The target was a cyclic nucleotide-binding domain-containing protein from Bacteroidota, possibly one domain of a longer chain. The site spanned helices, strands and loops, mixing aromatic side chains with polar and charged ones.

Target sequence: MKEFKEHIKENFGALTNEEIEILQSFFYEEELTKNEFFAQTDKYCNKLSLVKSGLLRIYRLSDGKEITQWISTPNYFVTEISSFFFDQPSRLSIQALTNVELLTIDKQSYSELNKKLPKWKEIETQFIAKCFAVLEDRVFSHLSMSAEERYNVYFEQNRELFNLVPLQYIASILGMSAETFSRIRKRKAENS

Starting nanobody: QVQLQESGGGLVQAGGSLRLSCAASGNTSNIYRTGWYRQAPGKERELVASITTKDVIIYADSVKGRFTISRDNAKNTVYLQMNSLKPEDTAVYYCAAFDRRSGGTSDGPNGQYNYWGQGTQVTVSS

In silico complex, binder last:
């Protein structure tokens, strides 16, 4: 299992060891068991975490159905943005798919971190920009690609998730029915 | 379950000092942050100071340099030393504690604190 320093260097590269120690002093270790909620619709999320291990499912309700929007994986940050940054009720639920290990910072500490480590604002900006670029690519894929093309792109980027995540959640992320997903997967297995 | 018991409030003249104590009892192993909040009549409850088990300390700007928060792990107690008290410090002071297991599903936007004491009155006369 990777130390905090290794997780941070992989995600943020430019911090000195001293700066990493400052950052580490603001985070605490947290664990979730399978099916526990990191964040829950209509409640408030007052924390932000780096995923050390395990998987989290991000979903929203639509007409009583759970629409899975994303799977959070190790070395990514996770929070409910409406709540953590804008003090609104959470619009999403974030739920453990496995046992999950997290490095967590509470909202009060996050405000102080920005004061104590000025470089953190640059890192936060870069992280947000990278997340926005991923979202832009996802939007373009839904506008321009067929279901099979979206499947291929996601599969090449996330091979291991196909063995770890209930496939219906991946189908949801890709904007296709479970039946369409299954047909594409079967066809790919026959042609490989 | 955690119970919080405040003590040390009272009446004091401007320029004086008081020391508040917040003793925690029950299952305290997951308490990460303990804080002091205050509420004056007709005003919203506001943070005064807080401290984590990693000694991340936060003070409101209005009390910096006058108040000191500290903890004694052996007694499960957090202290607020209040010096150079002013009439505007008059309020009910509440101890609050955050259990690290519940910060993502709270009932309010600043509700990361799971446990609250009943409060202790501090009155600063001019």
């Amino acid at each position: 299992m990777k130390e905090f320093k290794e997780h941070i260097k992989e995600n943020f590269g430019a911090l000195t060891n001293e700066e990493i120690e400052i950052l580490q002093s603001f985070f605490y270790e947290e664990e979730l068991t399978k099916n526990e909620f990191f964040a829950q619709t209509d409640k408030y999320c007052n924390k932000l975490s780096l995923v050390k291990s395990g998987l989290l499912r991000i979903y929203r309700l639509s007409d009583g159905k759970e629409i899975t929007q994303w799977i959070s994986t190790p070395n990514y940050f996770v929070t409910e943005i409406s709540s953590f940054f804008f003090d609104q009720p959470s619009r999403l639920s974030i739920q453990a798919l496995t046992n999950v290990e997290l490095l967590t910072i509470d909202k009060q500490s996050y405000s102080e971190l920005n004061k104590k480590l000025p470089k953190w604002k640059e890192i936060e900006t870069q992280f947000i920009a990278k997340c926005f670029a991923v979202l832009e690519d996802r939007v373009f894929s839904h506008l321009s690609m067929s279901a099979e093309e979206r499947y291929n792109v996601y599969f090449e980027q996330n091979r291991e998730l196909f063995n770890l995540v209930p496939l219906q959640y991946i189908a949801s992320i890709l904007g296709m029915s479970a039946e369409t997903f299954s047909r594409i997967r079967k066809r790919k297995a026959e042609n490989s | 379950q955690v119970q919080l018991q405040e003590s040390g409030g009272g009446l004091v003249q401007a320029g004086g000092s008081l020391r508040l104590s917040c003793a925690a009892s029950g299952n305290t192993s997951n308490i990460y942050r303990t804080g002091w909040y205050r509420q004056a009549p007709g005003k919203e409850r506001e943070l005064v100071a807080s401290i984590t088990t990693k000694d991340v300390i936060i003070y409101a700007d209005s009390v910096k340099g006058r108040f000191t928060i500290s903890r004694d792990n052996a007694k499960n107690t957090v202290y607020l030393q209040m010096n150079s008290l002013k009439p505007e410090d008059t309020a009910v002071y509440y101890c609050a504690a955050f259990d690290r297991r519940s910060g993502g599903t709270s009932d309010g936007p600043n509700g990361q604190y799971n446990y609250w004491g009943q409060g202790t009155q501090v009155t600063v006369s001019s």

Residues were numbered sequentially along each chain, not by an antibody scheme. All structures and mutational effects were computed predictions, not measurements. Each mutant was compared with the baseline, the best design up to that point.

## Mutant 1: CDR3 charges

Gly104→Asp, Asp107→Asn, Asn110→Arg and Tyr113→Phe decreased predicted affinity. The salt bridge to target Lys43 passed from binder position 107 to 104, but two CDR3 backbone hydrogen bonds, to target Tyr44 and Asn46, disappeared. Phe113, lacking a hydroxyl, also lost the hydrogen bond to target Gln108.

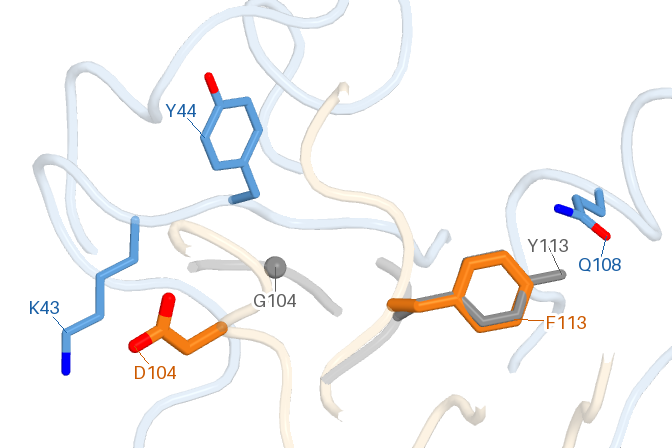
Gly104→Asp and Tyr113→Phe near target Lys43, Tyr44 and Gln108, with old side chains gray, new ones orange and target residues blue. These views use one predicted model apiece and draw its polar contacts as dashes; the description keeps to bonds found in a majority of the models.

## Mutant 2: small CDR3 residues

Thr105→Asn, Ser106→Thr and Gly108→Ser were predicted to be advantageous, and became part of the baseline. Asn105 traded a backbone hydrogen bond with target Tyr44 for one to the backbone of Phe38, a suitable partner for an amide. Binder Thr106 preserved serine's bonds to target Tyr44 and Asn46, while Ser108 gave up glycine's bond to Asn46.

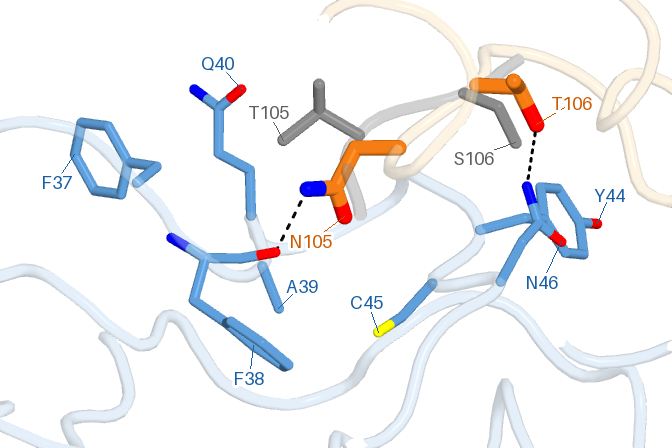
Thr105→Asn and Ser106→Thr beside target Phe38, Ala39, Tyr44 and Asn46.

## Mutant 3: larger CDR3 residues

With Thr106→Ile, Ser108→Phe, Pro109→Phe and Tyr113→His, the nanobody was expected to be a much weaker binder. None of the four held a steady contact, and the hydrogen bonds and packing at target Tyr44 and Asn46 were lost. Added bulk and the missing threonine hydroxyl may have unseated the loop.

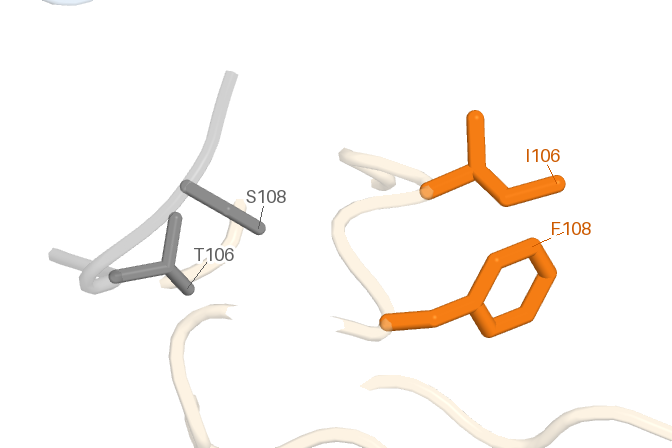
Thr106→Ile and Ser108→Phe, with no target residue near enough to draw.

## Mutant 4: all three CDRs

The predicted effect of Arg33→Gln, Lys54→Arg, Gly104→Pro and Ser108→Asn was strongly negative. Neutral Gln33 lost arginine's salt bridge to target Asp106 and hydrogen bond to Ser109. Pro104, which has no backbone NH, lost glycine's bond to target Asn46, and its neighbors let go of that residue too.

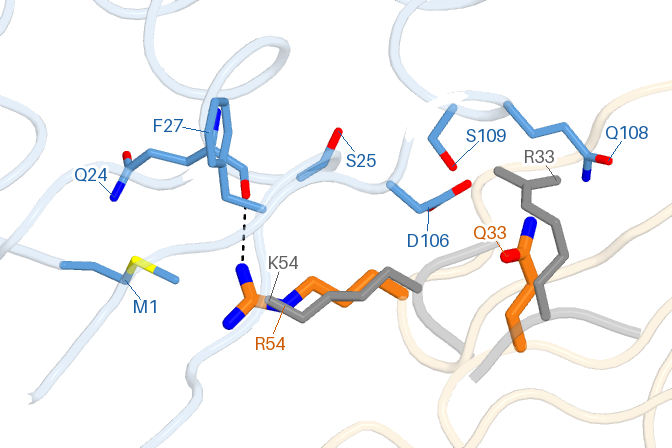
Lys54→Arg and Arg33→Gln with target Gln24, Ser25, Asp106 and Ser109.

## Mutant 5: CDR2 and two glycines

Predicted affinity increased with Ser50→His, Val56→Ile, Gly103→Ala and Gly104→Ser, all carried forward. The pose shifted. His50 left serine's partner, target Gln108, to hydrogen-bond with Ser25 and lie against Ser25 and Phe26. Ile56 moved from target Phe26 to Glu21, Gln24 and Ser25. Ala103 nestled against target Lys47 and Asp106, while Ser104 retained a backbone bond to Asn46.

Binder Arg33 lost its salt bridge, but Tyr32 gained hydrogen bonds to target Asp106 and Ser109. The benefit probably reflected this whole rearrangement.

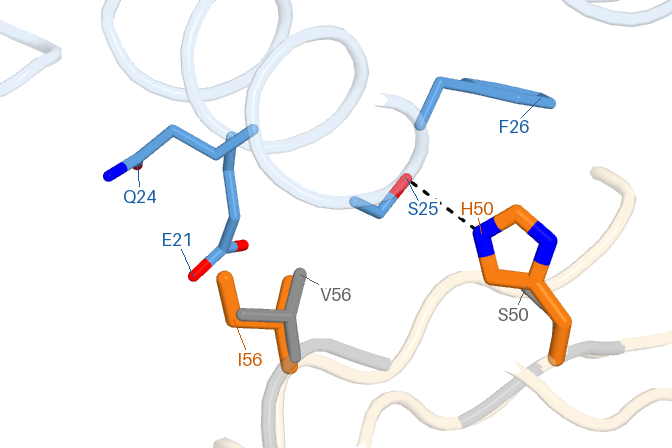
Val56→Ile and Ser50→His against target Glu21, Gln24, Ser25 and Phe26.

## Mutant 6: hydrophobic residues in CDR1 and CDR3

Tyr32→Ile, Asn105→Leu and Pro109→Phe made binding far less likely, by the model. Ile32 and Phe109 still rested on target Tyr28 and Tyr44, respectively. However, Ile32 could not supply tyrosine's two hydrogen bonds, nor Leu105 the bond to target Phe38, suggesting that packing alone was insufficient.

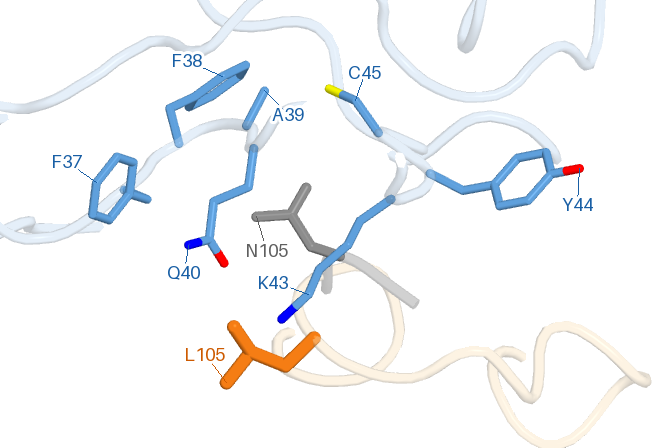
Asn105→Leu beside target Phe38, Gln40 and Lys43.

## Mutant 7: positions 33, 59 and 105

Arg33→Met, Tyr59→Gln and Asn105→Leu were predicted to be severely damaging. Met33 stayed against target Phe26 but lost the hydrogen bond to Ser109. Leu105 found target Phe37 and Ala39, again without bonding to Phe38. Gln59 kept its backbone bond to target Lys116, making the other two likelier causes.

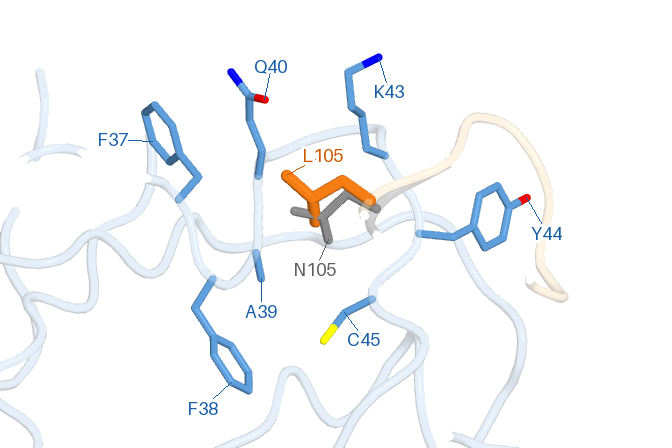
Asn105→Leu near target Phe37, Phe38 and Ala39.

## Mutant 8: polar exchanges

An expected weaker binder resulted from Arg33→Lys, Thr106→His and Asn110→Gln. Lys33 maintained the hydrogen bond to target Ser109 but not arginine's packing on Phe26. Binder His106 held the backbone of target Tyr44 but released Asn46. Retaining charge and polarity apparently did not replace side-chain shape.

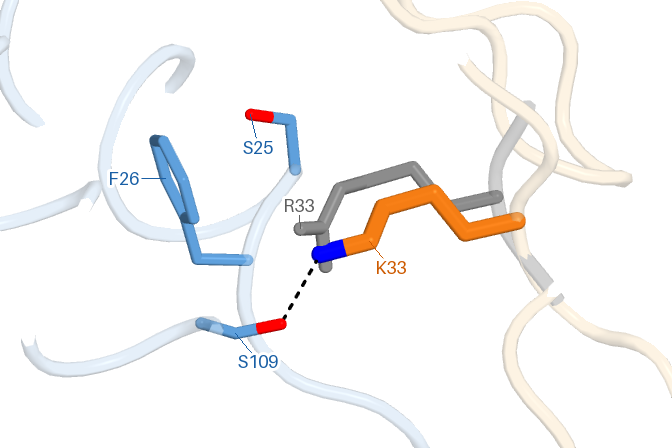
Arg33→Lys with target Ser25, Phe26 and Ser109.

## Mutant 9: positions 108 and 111

Ser108→Arg and Gly111→Glu had a positive predicted effect, and this mutant became the baseline. Binder Arg108 only grazed target Tyr44, as serine had, and Glu111, like glycine, had no steady partner. Binder Gln112 gained a hydrogen bond to target Gln108. Direct contacts of the mutated residues did not explain the gain; an effect on loop shape was possible.

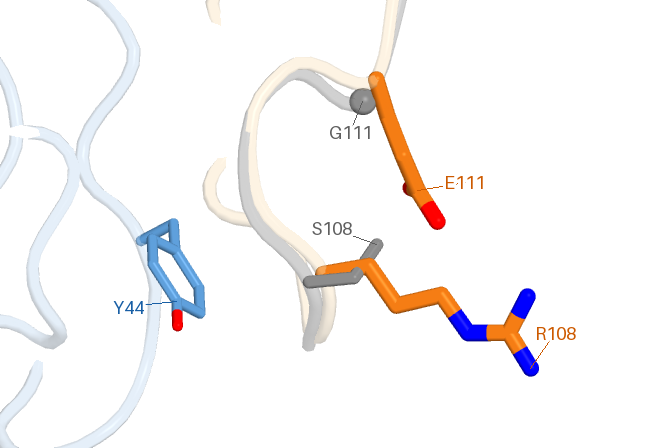
Ser108→Arg and Gly111→Glu with target Tyr44.

## Mutant 10: two arginines and a tyrosine

Predicted affinity decreased sharply with Arg33→Lys, Tyr59→Phe and Arg100→Met. In the baseline, Arg33 engaged target Phe26, Ser109 and Glu112; lysine exchanged all three for a salt bridge to Asp106. Phe59 lost the backbone bond to target Lys116, and Met100 lay against target Tyr28 without arginine's backbone bond.

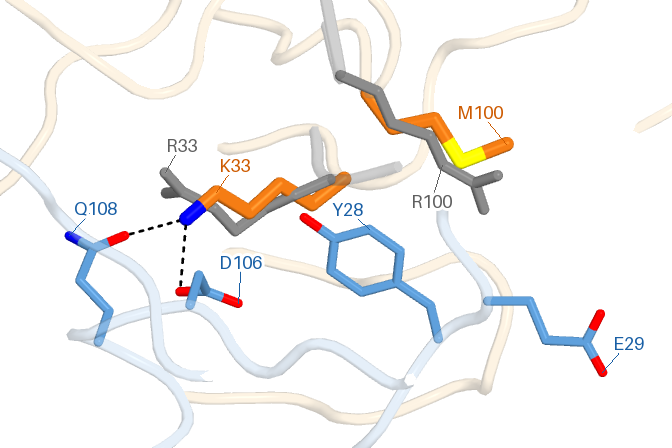
Arg33→Lys and Arg100→Met near target Tyr28 and Asp106.

## Mutant 11: position 50 and CDR3

By the model, His50→Ser, Ser102→Leu, Ser104→Tyr and Asn105→Ser left the nanobody much less likely to bind. The pose shifted, with Ser50 returning to target Gln108 and binder Tyr32 losing both hydrogen bonds. Leu102 left target Asp106, and Ser105 lost the bond to Phe38. Tyr104 spread across target Phe37 to Gln40, but this new surface evidently did not compensate.

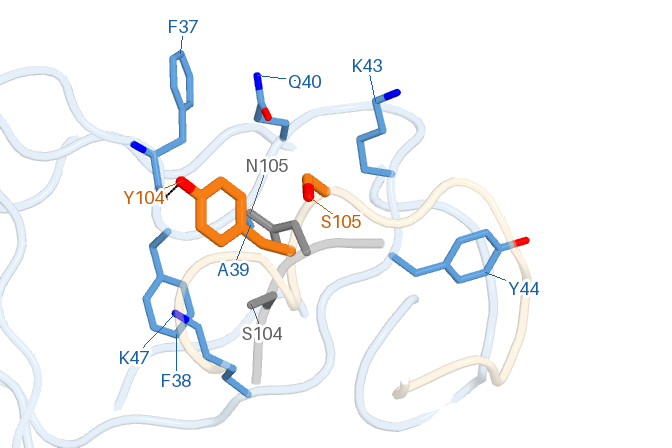
Asn105→Ser and Ser104→Tyr along target Phe37, Phe38, Ala39 and Gln40.

## Mutant 12: positions 32, 54 and 109

Tyr32→Met, Lys54→Tyr and Pro109→Leu were predicted to be highly damaging. Met32 and Leu109 preserved packing on target Tyr28 and Tyr44. Polar contacts were the likelier cost: binder Tyr32's hydrogen bonds, Lys54's salt bridge to target Glu29, and the links from binder Arg33 and Tyr37 to target Glu112 all disappeared.

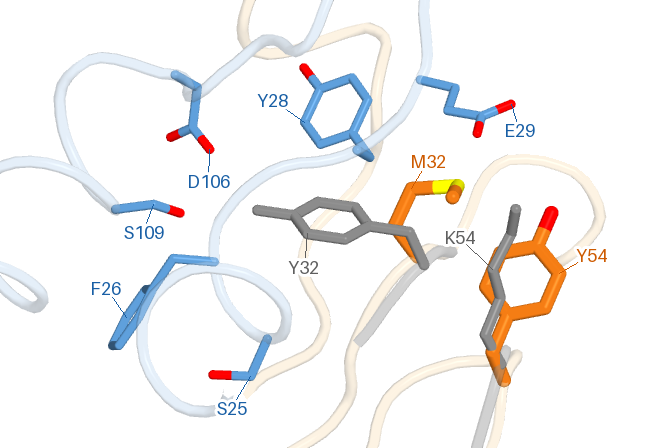
Tyr32→Met and Lys54→Tyr with target Tyr28, Glu29, Asp106 and Ser109.

## Mutant 13: positions 102, 103 and 105

Ser102→Asn, Ala103→Leu and Asn105→Arg had a negative predicted effect. Asn102 traded packing on target Asp106 for a hydrogen bond to Lys47, and Leu103 added contact with Asn46. Arg105, however, leaned on target Gln40 without bonding to Phe38, and the salt bridge and hydrogen bond to target Glu112 were again lost.

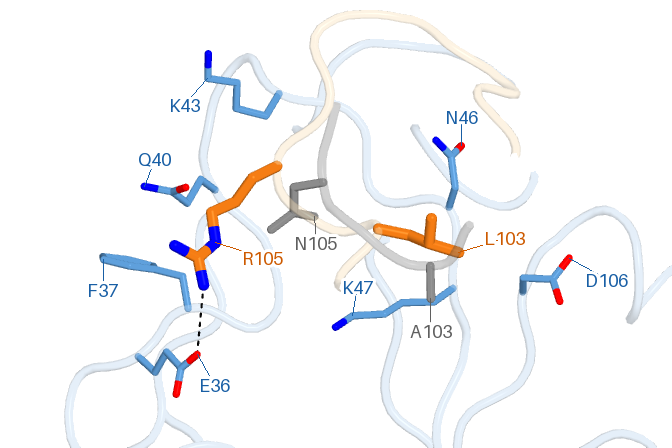
Ala103→Leu and Asn105→Arg near target Gln40, Asn46, Lys47 and Asp106.

## Mutant 14: aliphatic residues and a lysine

Tyr32→Leu, Arg33→Lys, Ile58→Val and Pro109→Val gave what was expected to be a far weaker binder. The pose shifted: Leu32 kept only its packing on target Tyr28, Lys33 turned to Asp106, and Val58 left Glu21 and Ile22 for Gln108. Val109 still met target Tyr44, so the loss probably arose mainly in CDR1 and CDR2.

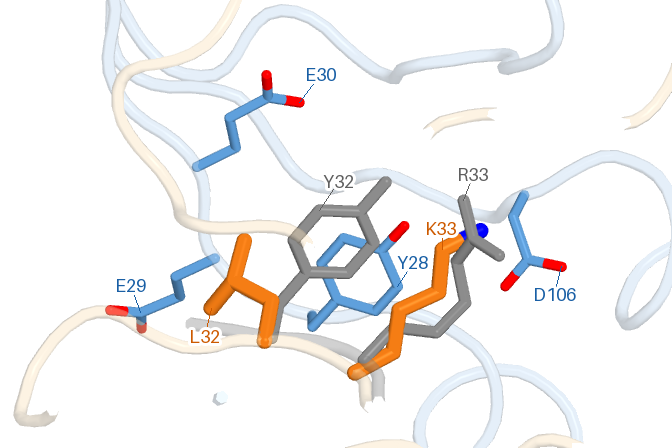
Tyr32→Leu and Arg33→Lys beside target Tyr28 and Asp106.

## Mutant 15: positions 32, 33, 58 and 98

A large decrease in predicted affinity followed Tyr32→His, Arg33→Gln, Ile58→Met and Phe98→Asn. His32 and Gln33 hydrogen-bonded to target Tyr28 and Asp106, respectively, but did not reproduce the original network. In a shifted pose, Met58 moved to target Gln108 and binder His50 lost its bond to target Ser25. Position 98 remained marginal.

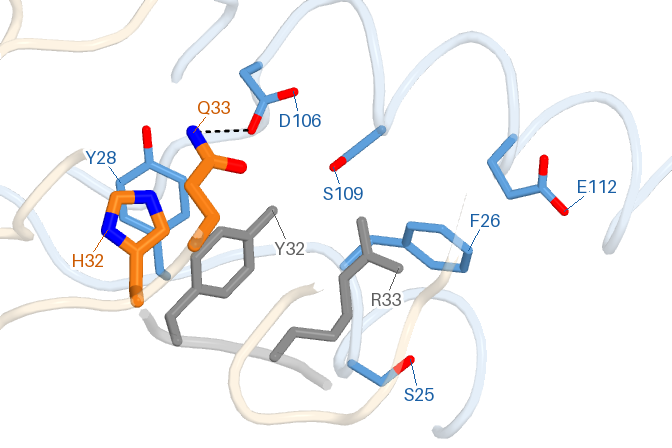
Tyr32→His and Arg33→Gln among target Tyr28, Asp106, Ser109 and Glu112.

## Mutant 16: CDR2 and CDR3

The predicted effect of Ile58→Asn, Arg100→Lys, Asn105→Tyr and Asn110→Ser was very negative. The first three replaced residues that had engaged target Glu21, Ile22, Tyr28 and Phe38. No reliable pose emerged, so new contacts could not explain the result.

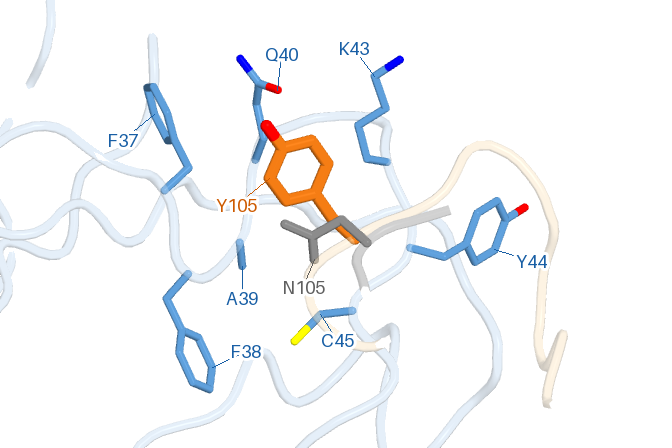
Asn105→Tyr near target Phe38, Gln40 and Lys43.

## What the predictions favored

The best design was mutant 9, which combined the mutations of mutants 2, 5 and 9. It had a confidently modelled interface and was expected to be a far stronger binder than the starting nanobody.

Final sequence: QVQLQESGGGLVQAGGSLRLSCAASGNTSNIYRTGWYRQAPGKERELVAHITTKDIIIYADSVKGRFTISRDNAKNTVYLQMNSLKPEDTAVYYCAAFDRRSASNTDRPNEQYNYWGQGTQVTVSS

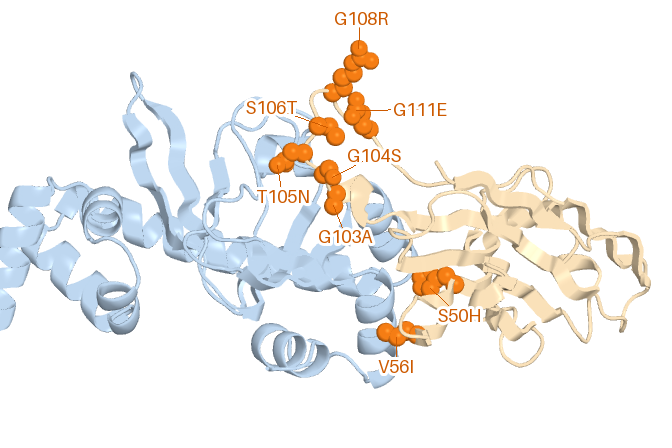
The final complex, with the target pale blue, the binder pale orange and side chains that differ from the start as orange spheres.

Because mutations always came in groups, the preferences at single positions remained inferences. In CDR1, the predictions favored side chains that both packed and bonded: Tyr32 against target Tyr28, Asp106 and Ser109, and Arg33 against target Phe26, Ser109 and Glu112. Every mutant replacing either fared worse, even with lysine at 33.

In CDR2, they favored His50 with hydrophobic Ile56 and Ile58 along the target helix from Glu21 to Phe26, and a positive Lys54 facing target Glu29. In CDR3, they favored compact residues at 102 to 104, Asn105 bonding to the backbone of target Phe38, a hydroxyl at 106 for target Asn46, acidic Asp107 opposite target Lys43, and Pro109 against target Tyr44. They disfavored bulky residues at binder positions 102 to 106 and combinations that gave up hydrogen bonds while merely retaining hydrophobic contact.